# Side-chain swaps in a minibinder against a cupin barrel protein

A lone arginine, set on a short helical stretch, stands out at this site on the Cupin 2 conserved barrel domain-containing protein from Actinomycetota. The site also includes strands bearing hydrophobic side chains and loops with several acidic ones.

Target sequence: MQFSCQPSQFIDEAEALAMAEARGEHPVALDIDAVENEFHWHDFQSTTYIVSGELTIDVRDTGERFVCGPGTVISTETPHIVHRETSDGYRAVFGFDRNPRELTTPIDKPADTHPSLSA

The starting design was a helical minibinder of 75 residues: MAVLSAVRREVFELMREYTERLRGATPREYHSLLIQLEIYYQYIVRDASPEEKEELGEIFERFYRYQKRRGEEQR

All structures and binding outcomes here were computed rather than measured. Each variant was made from, and compared with, the best design so far, called the baseline.

## 1. E38F

The predicted effect of E38F on binding was detrimental. Binder Glu38, in helix 2, had rested against target Leu30, and phenylalanine did the same. The larger, more hydrophobic ring found no new partner, and the contacts alone did not explain the loss.

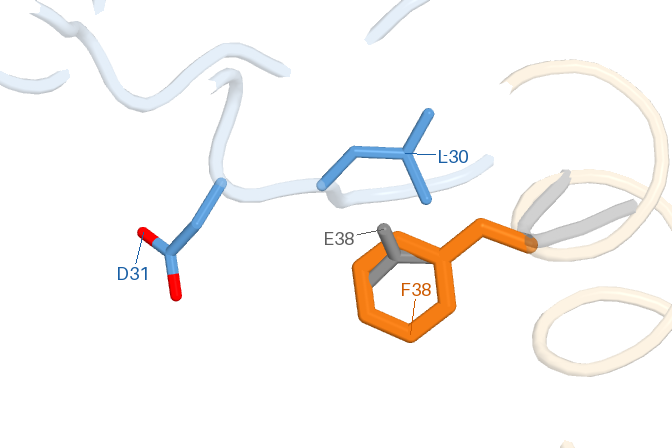
E38F, with the old side chain in gray, the new in orange, and target Leu30 and Asp31 in blue. Throughout, dashed lines are the polar contacts of just the one model drawn; the text goes by what most predictions agree on, which may be fewer bonds.

## 2. Q42G

In the Q42G variant, modelled recognition of the target was poorer. Gln42 in binder helix 2 had covered target Val28, which glycine hardly reached, and several other contacts shifted. Glycine probably cost both packing against the strand and helix stability.

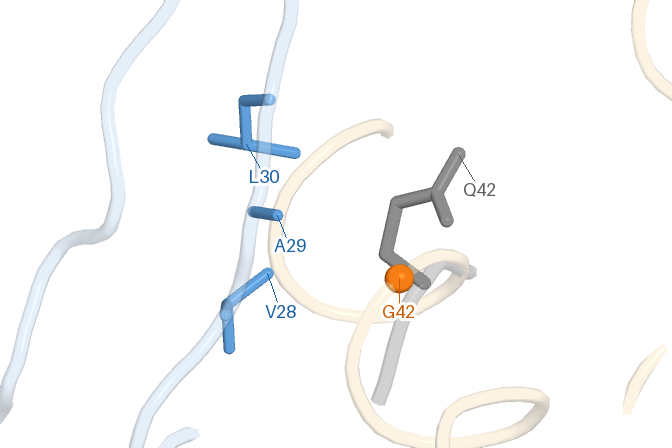
Q42G beside target Val28, Ala29 and Leu30.

## 3. R28Y/Y40F/Q42Y

Predicted affinity following R28Y/Y40F/Q42Y decreased sharply. These helix 2 swaps removed the charge that paired with target Glu38, deleted the hydroxyl that presumably bonded to the target Leu103 backbone, and added bulk by target Val28. The variant could not be placed reliably, and no single swap could be blamed.

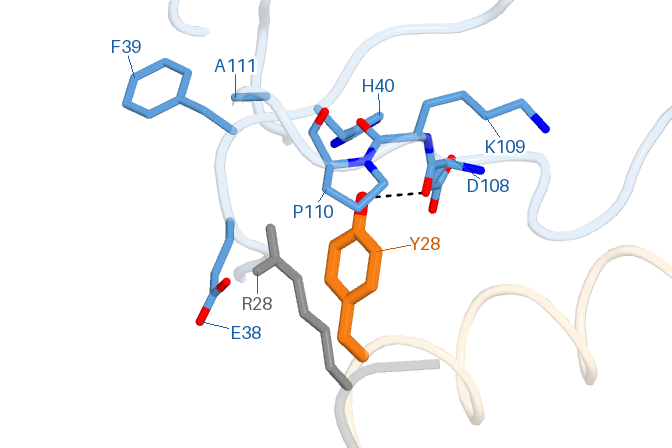
R28Y near target Glu38, Phe39 and Pro110.

## 4. E38G

In the E38G variant, the computed interaction was greatly weakened. Binder position 38 almost lost touch with target Leu30, and binder Arg28 left target Pro110. Since phenylalanine had also fared poorly, the position seemed to suit a medium-sized, helix-friendly side chain.

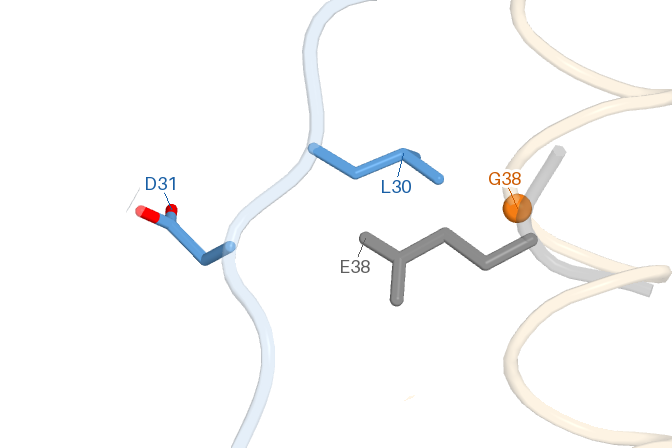
E38G beside target Leu30 and Asp31.

## 5. L33F/I39V/Y64F

According to the model, L33F/I39V/Y64F likely diminished binding. In binder helix 2, Phe33 gained packing against target Thr105 and Pro106, while Val39 kept target Val28, Leu30 and Phe96 and added Pro100. In helix 3, Phe64 lost tyrosine's glancing contact with target Asp33. Extra contacts thus brought no benefit; perhaps the smaller valine filled the hydrophobic patch less snugly.

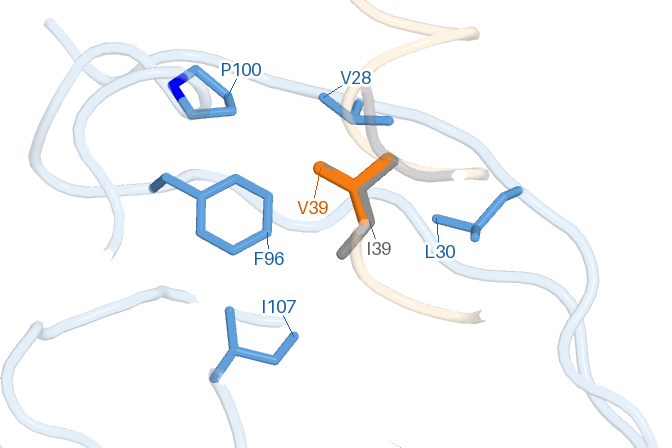
I39V among target Val28, Leu30, Phe96 and Pro100.

## 6. R28K/Q42S/Y64R

The binder was modified through R28K/Q42S/Y64R, and its expected affinity fell. Binder Lys28, although still positive, kept neither the salt bridge to target Glu38 nor the packing against Pro110. Binder Ser42 only grazed the target strand, Arg64 found no stable partner, and the binder's own Glu38 left target Leu30. Any of these losses might have mattered.

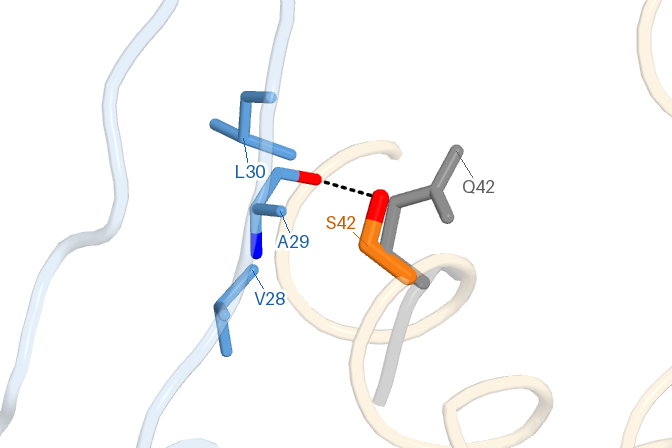
Q42S facing target Val28, Ala29 and Leu30.

## 7. E10D/R21H/Q36L

The modelled effect of E10D/R21H/Q36L was unfavorable. In binder helix 1, the shorter Asp10 lost the salt bridge to target Arg101, and His21 lost hold of target Thr105. In helix 2, Leu36 lay against the target loop but could not make glutamine's hydrogen bonds to Thr104 and Thr105. Shedding several polar links at once probably outweighed the new packing.

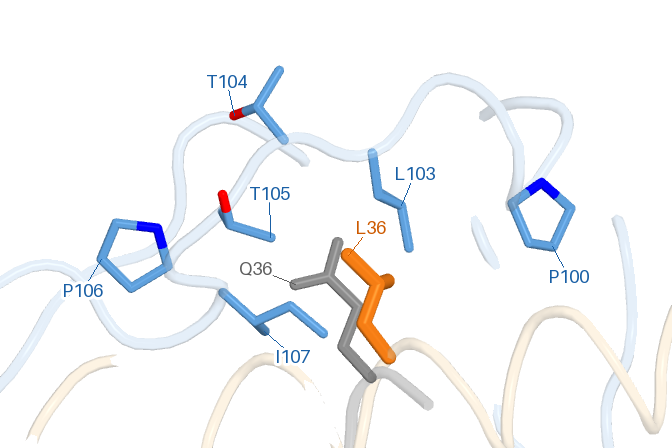
Q36L against the target loop from Leu103 to Ile107.

## 8. Y40Q

In the Y40Q variant, predicted recognition was better. Tyr40 in binder helix 2 had leaned on target Pro100 and Arg101 and bonded to the Leu103 backbone. Glutamine stayed against Arg101 and bonded to the Pro100 backbone instead.

Elsewhere, binder Glu17 gained a salt bridge to target Arg101, binder Leu33 met target Pro106, and binder Gln36 bonded to the target Ile107 backbone, although binder Arg21 lost its bond to Thr105. Replacing a rigid ring with a slimmer, flexible amide may have let the neighbors settle in. This variant became the baseline.

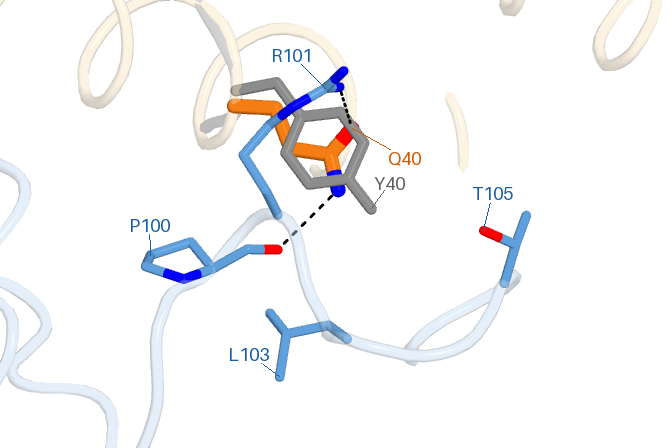
Y40Q among target Pro100, Arg101, Leu103 and Thr105.

## 9. E38Q

Computed affinity following E38Q was maintained, and the baseline stayed unchanged. Binder Gln38 lay against target Leu30 just as glutamate had. Alongside the phenylalanine and glycine results, this suggested that size and shape mattered here more than charge.

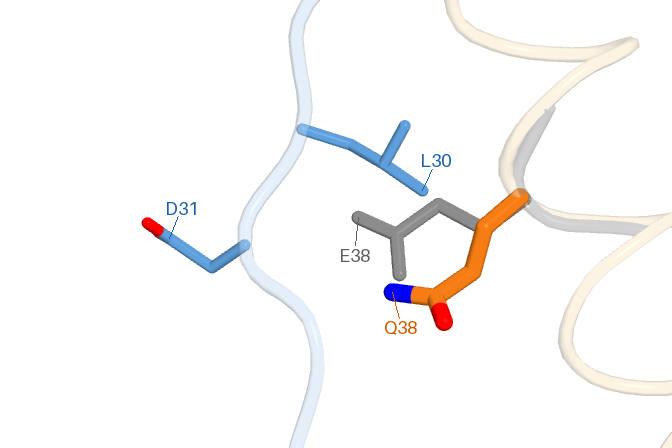
E38Q next to target Leu30 and Asp31.

## 10. R21S

In the R21S variant, the predicted interaction was preserved. Serine in binder helix 1 gave up arginine's packing against target Thr105, so that contact appeared dispensable. The swap was not kept.

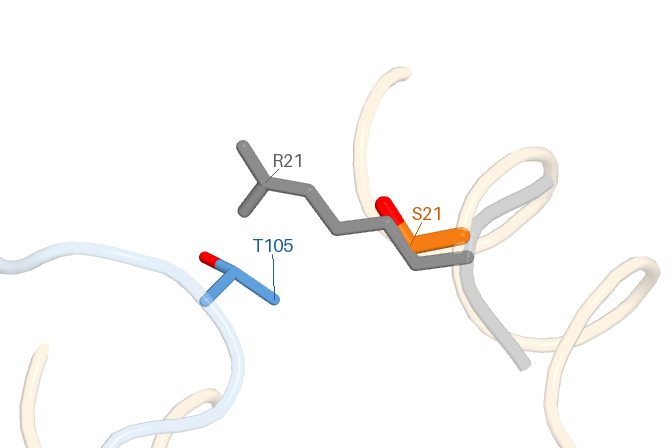
R21S near target Thr105.

## 11. Q36N

The model indicated that Q36N likely diminished binding. Binder Gln36 had hydrogen-bonded to target Thr105 and the backbones of Thr104 and Ile107. Asparagine still touched the loop but made none of these bonds, presumably because its amide sat one carbon closer to the helix. The salt bridge from binder Glu17 to target Arg101 also disappeared.

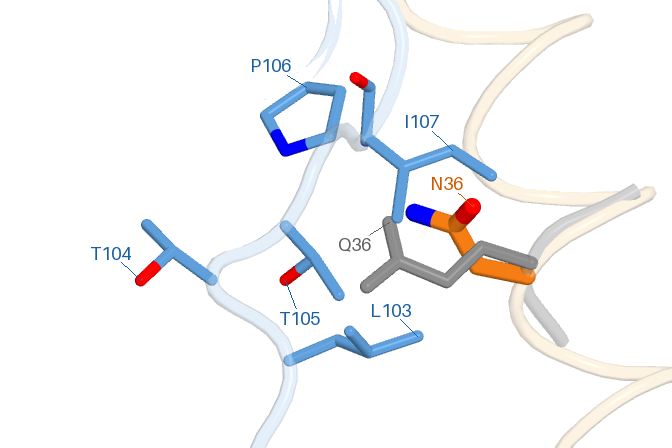
Q36N beside target Thr104, Thr105 and Ile107.

## 12. Y18D/S32I/Q36H

With Y18D/S32I/Q36H, expected affinity fell steeply, and no trustworthy binding arrangement emerged. Binder Tyr18 in helix 1 had only brushed target Thr105, but binder Ser32 had hydrogen-bonded to target Asp108, and Gln36 to the loop just before it. Isoleucine lacks serine's hydroxyl and histidine differs in shape from glutamine, so disruption of that network was plausible, though unproven.

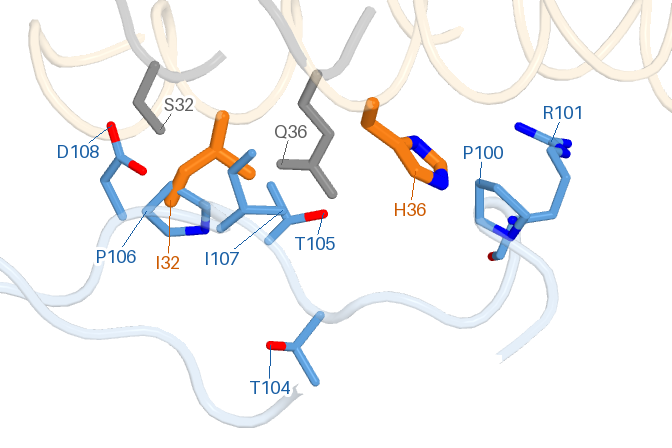
Q36H and S32I, with the variant laid onto the earlier design's pose, near target Thr104, Thr105, Ile107 and Asp108.

## 13. E29P/Q36S/I44V

The predicted effect of E29P/Q36S/I44V was neutral, and these helix 2 swaps were not adopted. Binder Pro29 stayed marginal to target Pro106, and Val44 kept isoleucine's contact with target Arg101. Binder Ser36, unlike asparagine, retained the bond to the target Ile107 backbone. New bonds from binder Ser32 to that backbone and binder Arg21 to target Thr105 may have offset those lost.

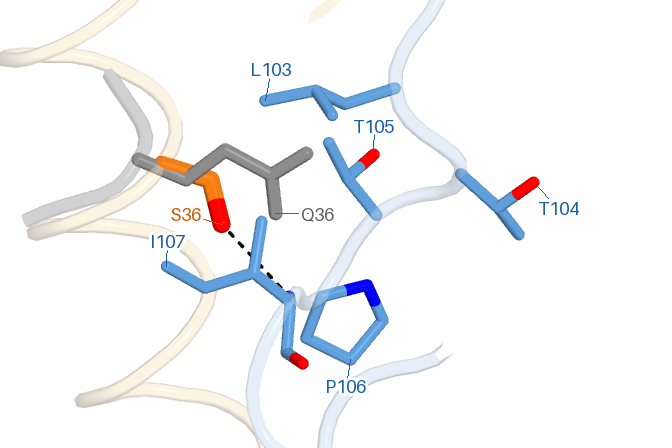
Q36S alongside target Thr104, Thr105 and Ile107.

## 14. H31N

In the H31N variant, modelled recognition was intact. Asparagine in binder helix 2 lost histidine's contact with target Val35, suggesting that this packing contributed little by itself. The baseline was retained.

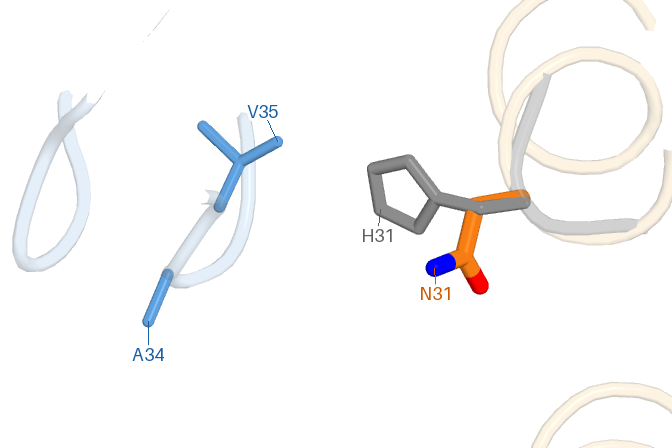
H31N near target Ala34 and Val35.

## 15. R28H

Predicted affinity following R28H stayed level with the baseline, which was kept. Binder His28 lost the salt bridge to target Glu38 and the packing against Pro110. Exposed salt bridges often yield little because water competes for both charges, and this result hinted that the companion swaps had mattered in variants 3 and 6.

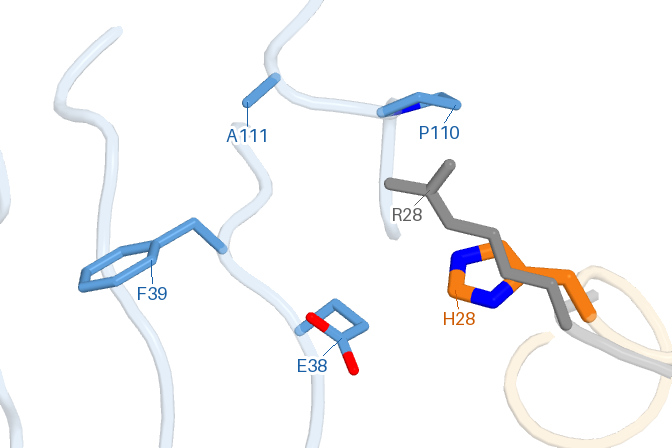
R28H near target Glu38 and Pro110.

## 16. E29L/Q36L/Y43W

In the E29L/Q36L/Y43W variant, the computed interaction was preserved. Along binder helix 2, Leu29 settled onto target Pro106, and Leu36 gave up hydrogen bonds while packing against target Leu103, Thr105 and Ile107. Binder Trp43 still covered target Val28 and Pro100, but bonded to Asn99 where tyrosine had bonded to His26. Added hydrophobic contact may have balanced the polar losses. None of the swaps was carried forward.

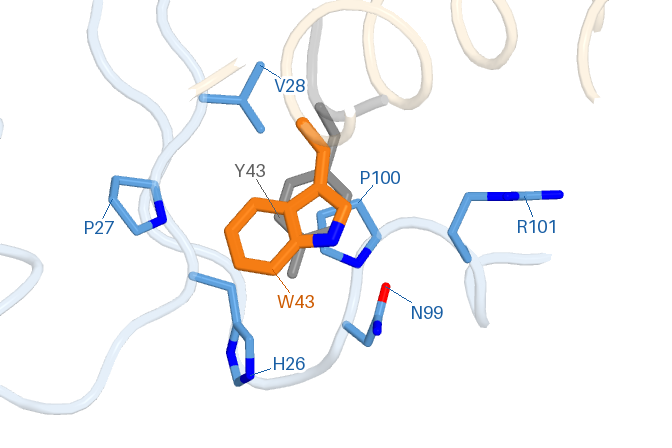
Y43W among target His26, Val28, Asn99 and Pro100.

## 17. R21Y/H31R/Q42L

By the model's account, R21Y/H31R/Q42L likely enhanced binding. Binder Tyr21 packed against target Thr105, as arginine had. Binder Arg31 kept target Val35 and added hydrogen bonds to the Asp33 and Ala34 backbone, whose carbonyls suit a long hydrogen-bond donor. Binder Leu42 spanned target Val28 and Leu30, a hydrophobic pair of which glutamine had covered only Val28. The swaps shared the credit, since none was tested alone, and all entered the baseline.

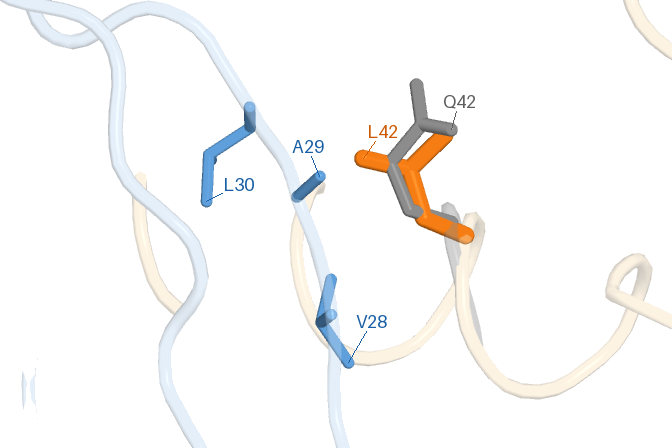
Q42L against target Val28, Ala29 and Leu30.

## 18. R28F/S32K/I39V

Modified through R28F/S32K/I39V, the binder lost predicted affinity. Its Phe28 touched target Glu38 without a salt bridge, and its Lys32 replaced serine's hydrogen bonds to target Asp108 with a charge pair. Binder Val39 lost target Pro100, while binder Leu42 slipped off target Leu30. Both variants containing I39V had fared worse, hinting at a preference for isoleucine without isolating it.

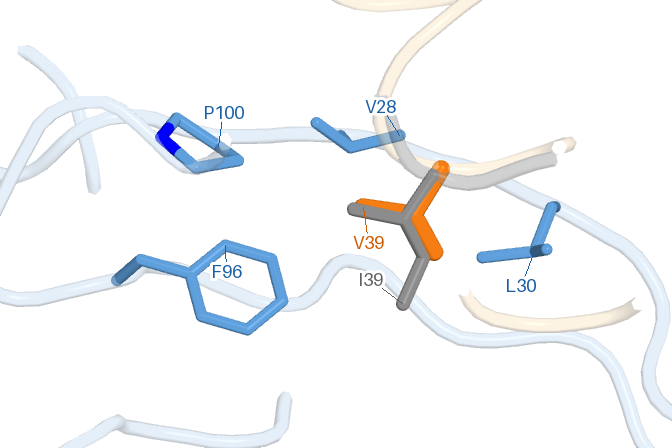
I39V facing target Val28, Leu30, Phe96 and Pro100.

## What this target wants from a binder

The best design carried R21Y/H31R/Y40Q/Q42L and was predicted to bind far better than the start.

Final sequence: MAVLSAVRREVFELMREYTEYLRGATPREYRSLLIQLEIQYLYIVRDASPEEKEELGEIFERFYRYQKRRGEEQR

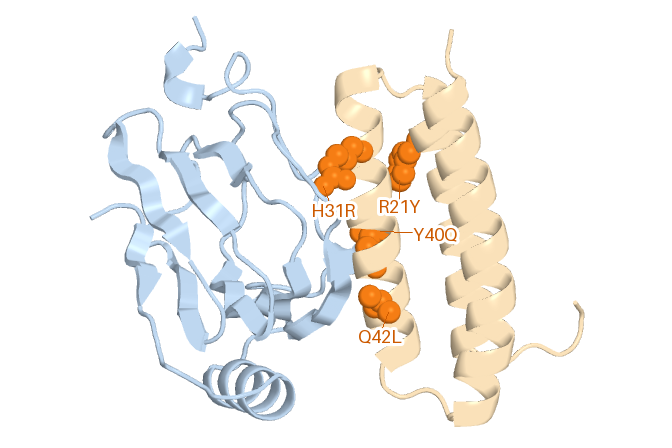
The final complex, with the target in pale blue, the binder in pale orange and the side chains changed from the start as orange spheres.

The predictions favored a binder whose helix 2 laid hydrophobic side chains on the target's strands and offered hydrogen bonds to its loops. Binder Ile39, Leu42 and Tyr43 together covered target Val28, Leu30, Phe96 and Pro100, flanked by a medium-sized glutamate or glutamine at binder position 38.

The clearest single gain came from glutamine at binder position 40, which engaged target Pro100 and Arg101, supported by Glu17 from helix 1. Binder Ser32 and Gln36 bonded to the target loop from Thr104 to Asp108, while the long binder Arg31 reached the backbone of target Asp33 and Ala34. Binder positions 21 and 28 appeared more forgiving.

The predictions argued against glycine at binder positions 38 and 42, phenylalanine at 38 and asparagine at 36; serine or leucine at 36 broke even only in variants that gained contacts elsewhere. More tentatively, since these swaps never came alone, they disfavored valine at 39 and larger side chains at 32.